Scientist: The target is a secretion system C-terminal sorting domain-containing protein from Prolixibacteraceae: MHEKGISLNWSGTVTGINPEITRSNAIVVYPNPGNGIFTVLGANIISLKVTNLSGKVICTSQTPVFDLSNQPIGIYFVSVKTDRTTVVRKIILN

The starting nanobody, numbered sequentially along its chain, is: QVQLQESGGGLVQAGGSLRLSCAKSGRTSSIDTMGWFRQAPGKEREFVAAIDWDGGSANYADSVKGRFTILRDKGMNTAYLQMNSLEPEDTAVYYCAAVEYDEEYGEPHLFWGQGTQVTVSS

A model of the two together, with the target as the first chain:
Amino acid sequence: MHEKGISLNWSGTVTGINPEITRSNAIVVYPNPGNGIFTVLGANIISLKVTNLSGKVICTSQTPVFDLSNQPIGIYFVSVKTDRTTVVRKIILN
Amino acid sequence: QVQLQESGGGLVQAGGSLRLSCAKSGRTSSIDTMGWFRQAPGKEREFVAAIDWDGGSANYADSVKGRFTILRDKGMNTAYLQMNSLEPEDTAVYYCAAVEYDEEYGEPHLFWGQGTQVTVSS
Repeated sequence: MHEKGISLNWSGTVTGINPEITRSNAIVVYPNPGNGIFTVLGANIISLKVTNLSGKVICTSQTPVFDLSNQPIGIYFVSVKTDRTTVVRKIILN
Repeated sequence: QVQLQESGGGLVQAGGSLRLSCAKSGRTSSIDTMGWFRQAPGKEREFVAAIDWDGGSANYADSVKGRFTILRDKGMNTAYLQMNSLEPEDTAVYYCAAVEYDEEYGEPHLFWGQGTQVTVSS
């Protein structure tokens, strides 16, 4: 099945030559979109930071769960710090 | 193709214990994280626990800390959830989850099991 509008990221996918980059990219935020509580899944997560579109820090966490229920609906960014790198994921609160 | 098979659910009295198992089959050696979520009637699926596959570090939802323990057996590709001091509020369908990175496509995949019912009666 072909999904229109899917934008896939080629970065870091240069053919498994660097397993460390591959593992750092194994970060999933569930659910997305979500309506309040989000969970970050992946290995070697140290911390996470959630920002809004203006770059304002909404919250930080050293645990995998965060709650945006009291925030305006819209787009947020989750910066996930791992032992090797930082990965950013776009999430949708609706 | 990754498949996750849960087992160990059932009916238990409050204060009792159950151990859930989730066996992963299909592709091997790619597990980054395994964990458990649960969904109670009328509620959203919520995080319970997760374990980093290589290092064995675990994280828990606040509501289960001190009562639940997640373990893994890397040789059997199996995660376990030991649930002690069960309360009626723990009643839910428990879903196993796994995050794997597919080197061929360069992106993570989140896989789910079919769920196993845990019912805690008062």

How does it sit?

Colleague: The binder's framework residues F37, R45, F47 and W112 lie against a patch around target Y30, T39, L41 and V65. CDR3 covers target A26, V28, Y30 and L41, while CDR1 and CDR2 reach the loops at R23, G42 to N44, and P64. All structures and outcomes here are computed, not measured.

Scientist: Binder T33 packs against target G42 and hydrogen-bonds to the backbone of G42 and A43. Tell me whether T33L affects binding.

Colleague: It seems to: predicted binding weakens. Leucine contacts target L41 and G42, but it has no hydroxyl, and losing the hydrogen bonds probably outweighs that packing.

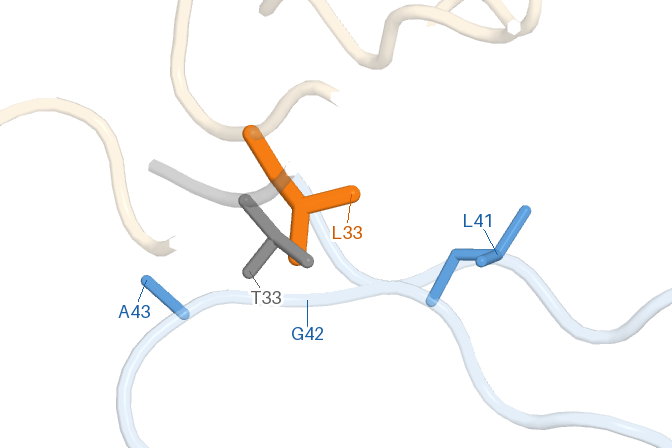
T33L beside target L41, G42 and A43, with the old side chain gray, the new one orange and target residues blue. Throughout, dashed lines are the polar contacts of just the one model drawn; the text goes by what most predictions agree on, which may be fewer bonds.

Scientist: Binder L110 rests on target V28, Y30 and L41. Does L110Q tighten or loosen the complex?

Colleague: It loosens the modelled complex greatly, leaving no reliable pose. A polar amide likely suits that hydrophobic patch poorly.

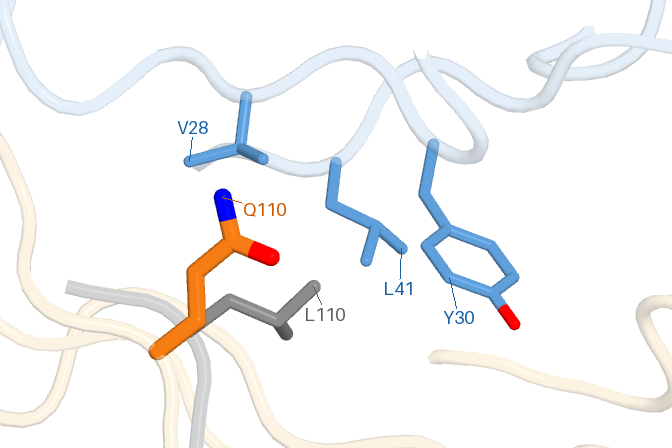
L110Q laid onto the earlier pose, with target V28, Y30 and L41.

Scientist: Binder P108 sits against target A26 and V28. Does P108R improve complementarity?

Colleague: No, predicted binding worsens sharply, and the binder's placement becomes uncertain. A long, charged side chain may be hard to fit against these small nonpolar residues.

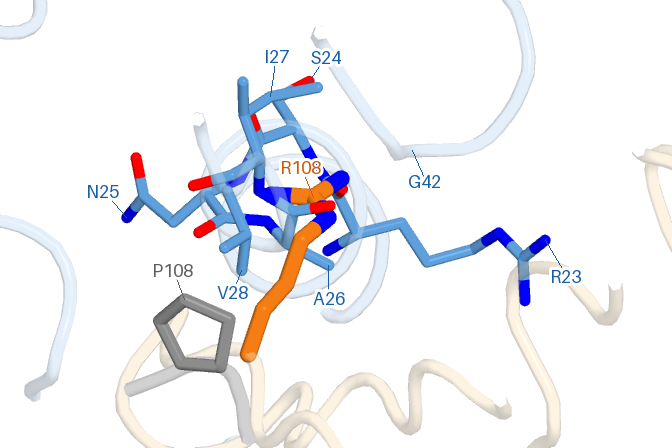
P108R laid onto the earlier pose, near target A26 and V28.

Scientist: Binder Y101 leans on target A26. Is binding lost with Y101F?

Colleague: Yes, predicted binding declines. Phenylalanine finds no lasting contact, the pose shifts, and binder D32 loses its salt bridge to target R23. The contacts don't reveal why removing a hydroxyl does this.

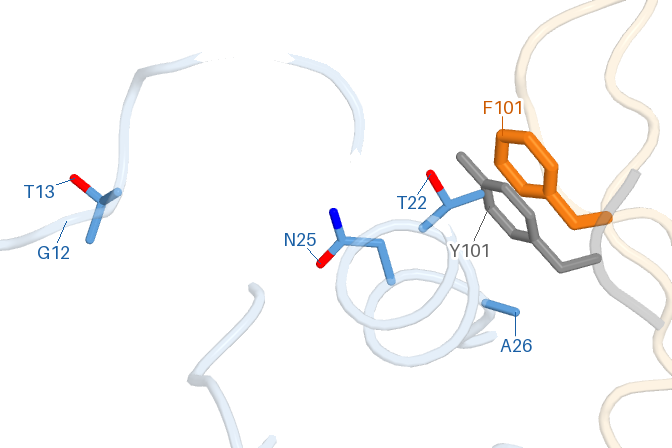
Y101F near target T22, N25 and A26.

Scientist: Binder V99 touches target A26 and L41. Would V99I be an upgrade?

Colleague: No, it's a large predicted downgrade, with no dependable pose. Isoleucine adds just one carbon, which suggests there is little spare room.

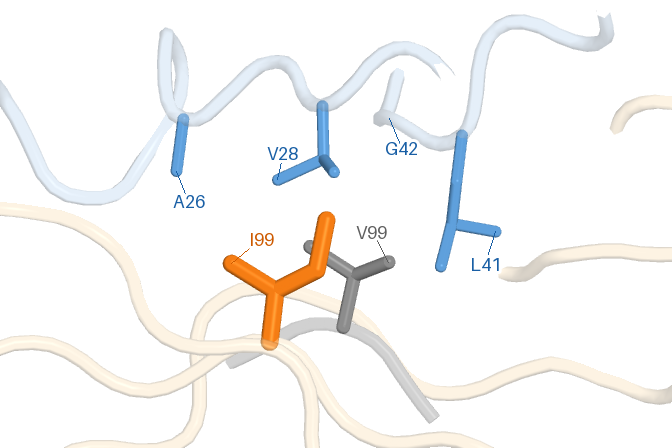
V99I with target A26, V28, L41 and G42.

Scientist: Binder D52 packs against target A43 and hydrogen-bonds to the N44 backbone. Does D52L affect binding?

Colleague: It seems to: modelled binding weakens. Leucine touches both target residues, but its side chain cannot accept a hydrogen bond, which likely explains the drop.

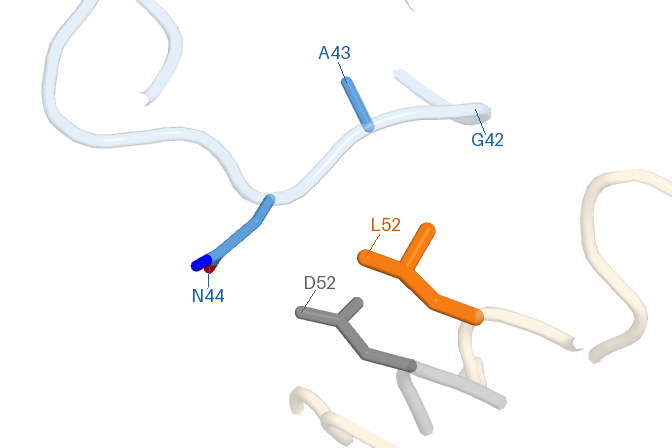
D52L beside target G42, A43 and N44.

Scientist: Back to binder P108, on target A26 and V28. Does P108I tighten or loosen the complex?

Colleague: Neither, by prediction, so proline stays. Isoleucine meets target A26 and I27 in a shifted pose. Binder Y101 gains target I21, while binder V99 and L110 lose target A26 and V28, respectively. The changes may cancel, and nonpolar bulk seems better tolerated here than arginine.

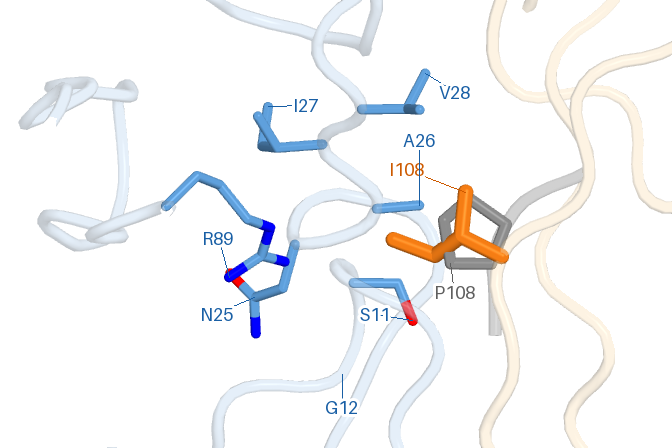
P108I near target A26, I27 and V28.

Scientist: Would T33I improve complementarity where the binder's threonine bonds to the backbone of target G42 and A43?

Colleague: No, predicted binding worsens. Isoleucine packs against both without hydrogen-bonding. Binder D52 also loses its bond to target N44, and binder N59 leaves target P64. Threonine's branched shape apparently isn't enough without its hydroxyl.

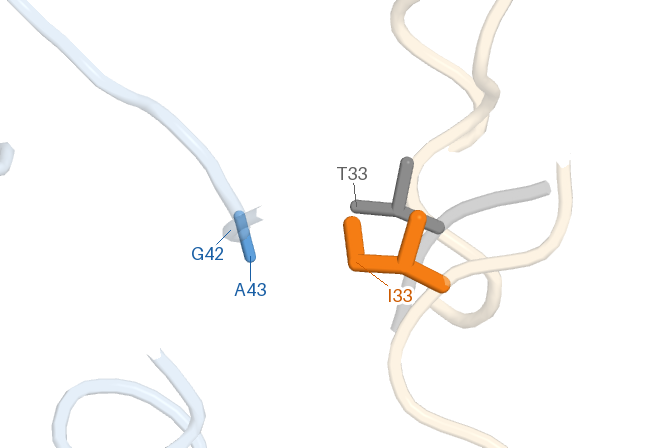
T33I beside target G42 and A43.

Scientist: Y101G removes the binder's ring from target A26. Is binding lost?

Colleague: No, predicted binding improves, making this the best design so far. Glycine only grazes target S24 and A26. Since phenylalanine fared worse, shedding the ring or freeing the loop may help, though the contacts don't settle it.

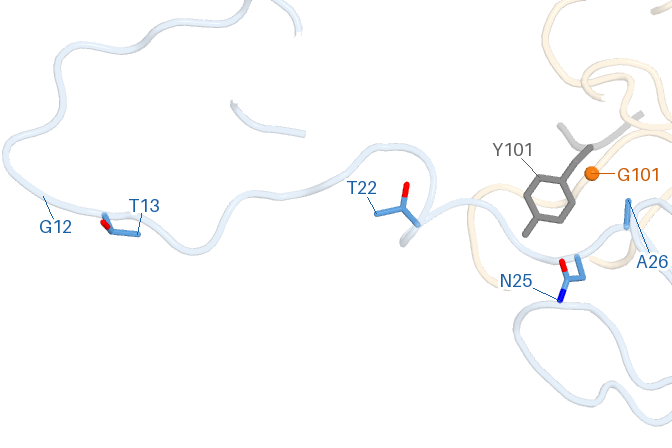
Y101G near target T22, N25 and A26.

Scientist: With G101 in place, binder D32 just packs against target A26. Would D32N be an upgrade?

Colleague: Yes, a predicted upgrade, and Y101G/D32N becomes the best design so far. Asparagine contacts target S24 and A43 and hydrogen-bonds to the A26 backbone. With the R23 salt bridge already absent, a neutral amide that can donate a hydrogen bond probably serves better than a charge.

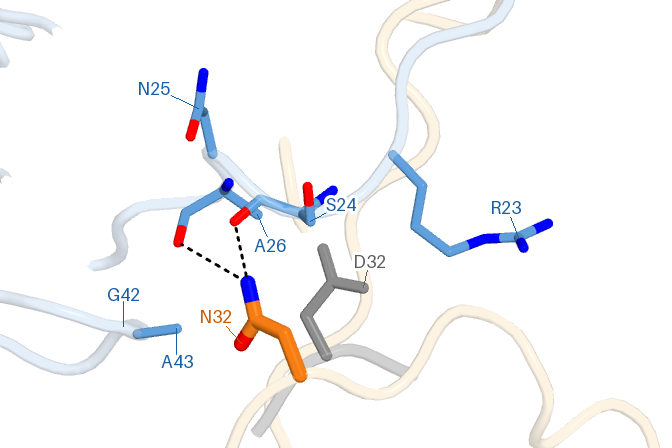
D32N among target R23, S24, A26 and A43.

Scientist: In that design, binder T33 still bonds to the backbone of target G42 and A43. Does T33D affect binding?

Colleague: It seems to: predicted binding weakens severely, and no trustworthy pose emerges. Polarity alone appears insufficient. Aspartate brings a charge and, like leucine and isoleucine, lacks a hydroxyl to donate a hydrogen bond.

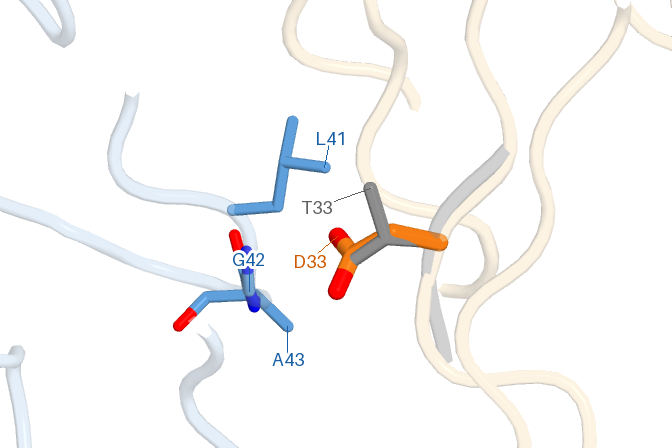
T33D laid onto the earlier pose, with target L41, G42 and A43.

Scientist: Binder D102 only brushes target T22. Does D102T tighten or loosen the complex?

Colleague: Neither; the modelled binding is about the same, and D102 stays. Threonine skims target T22, R23 and A26, probably too lightly to matter.

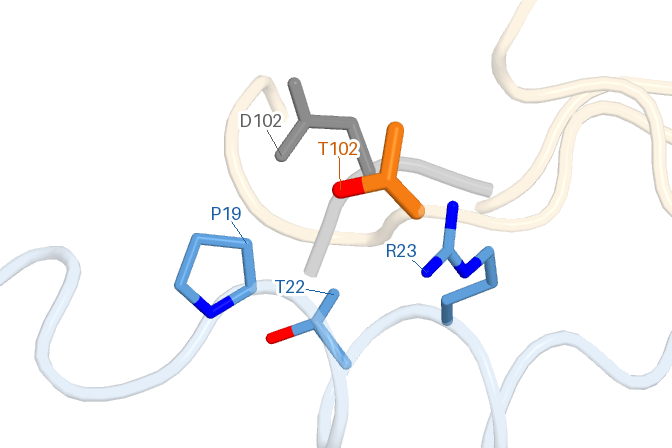
D102T near target P19, T22 and R23.

Scientist: Does L110E improve complementarity where the binder's leucine covers target V28, Y30 and L41?

Colleague: No, predicted binding is far worse, without a credible pose. Burying a charge there is probably costly. Together with glutamine, this suggests the patch needs a hydrophobic partner.

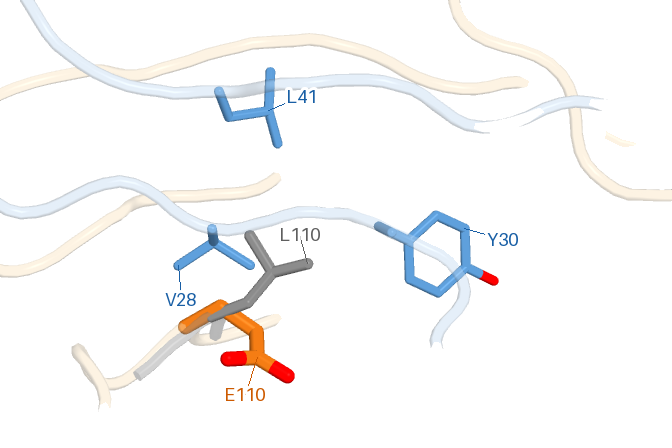
L110E laid onto the earlier pose, with target V28, Y30 and L41.

Scientist: Binder E104 has a glancing contact with target W10. Is binding lost with E104V?

Colleague: No, predicted binding is roughly preserved, and the substitution isn't kept. Valine makes no consistent contact, so this position seems peripheral.

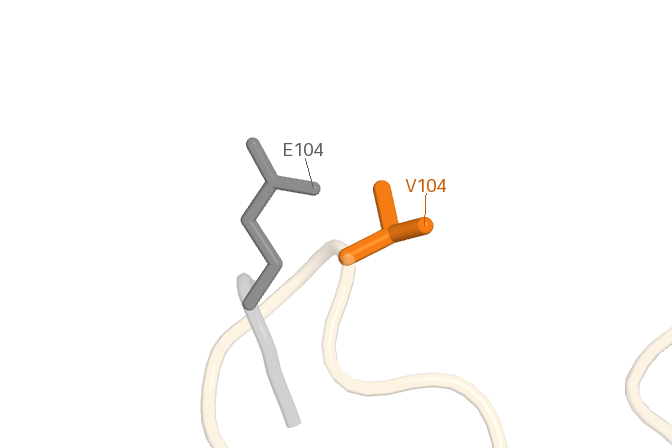
E104V, with the old binder laid onto the new pose and no target residue close enough to draw.

Scientist: Binder N59 lies against target P64. Would N59I be an upgrade?

Colleague: No, a large predicted downgrade. Isoleucine still packs against target P64, so the contacts don't explain this round.

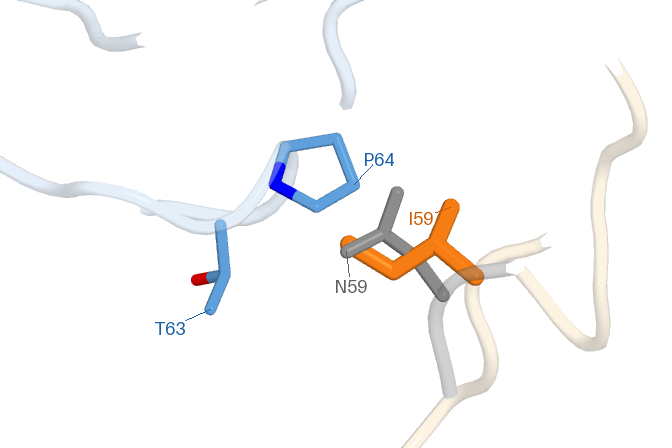
N59I beside target T63 and P64.

Scientist: Binder D52 still holds target A43 and the N44 backbone. Tell me whether D52K affects binding.

Colleague: It seems to: predicted binding weakens greatly. Lysine gives up both contacts and only grazes target D83. Binder N32 also loses its packing against target A43, and binder T33 its hydrogen bond there. Like leucine, lysine cannot stand in as an acceptor, and its length and charge may unsettle its neighbours.

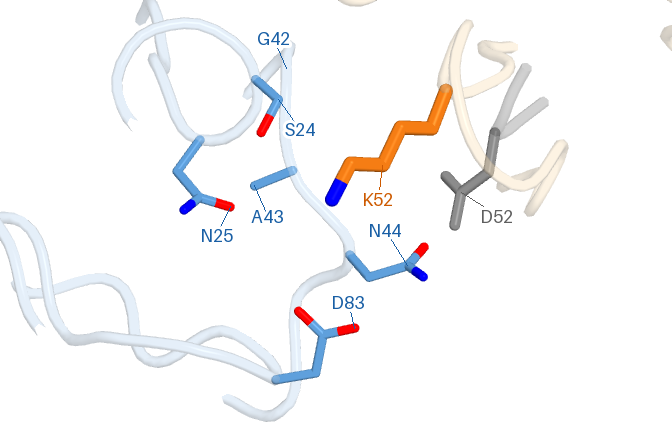
D52K near target A43, N44 and D83.

Scientist: Binder S30 packs against target R23. Does S30D tighten or loosen the complex?

Colleague: Neither; predicted binding is about level, so serine stays. Aspartate makes only faint contact with target R23, and binder P108 loses target A26. The opposite charges form no salt bridge, which may be why nothing is gained.

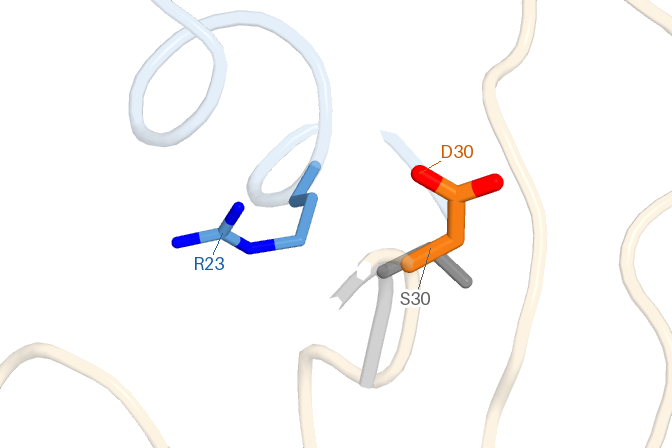
S30D beside target R23.

Scientist: Which design comes out best overall?

Colleague: Y101G/D32N is predicted to bind far better than the start, though confidence in its interface is only moderate. Its sequence is: QVQLQESGGGLVQAGGSLRLSCAKSGRTSSINTMGWFRQAPGKEREFVAAIDWDGGSANYADSVKGRFTILRDKGMNTAYLQMNSLEPEDTAVYYCAAVEGDEEYGEPHLFWGQGTQVTVSS

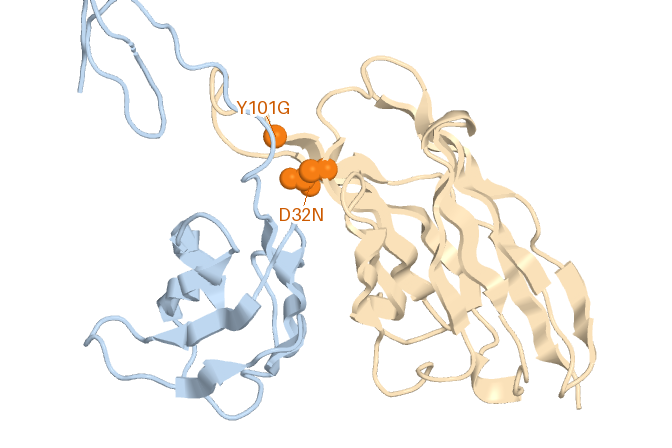
The final complex, with the target pale blue, the binder pale orange and the changed side chains as orange spheres.

Scientist: What does this target want from a binder?

Colleague: The predictions favor hydrophobic cover over target A26, V28, Y30 and L41: leucine at binder 110, valine at 99, and proline or isoleucine at 108. Framework F37, R45, F47 and W112 extend that contact, though none was varied.

Along the target's loops, they favor short polar side chains that hydrogen-bond to backbone: binder N32 to target A26, T33 to G42 and A43, and D52 to N44. They also prefer glycine to an aromatic ring at binder 101, and asparagine to isoleucine at 59. The substitutions at binder 30, 102 and 104 make little difference.

They argue against polar or charged residues at binder 110, arginine at 108, extra bulk at 99, and trading the hydrogen bonds at 33 and 52 for hydrophobic packing or a new charge.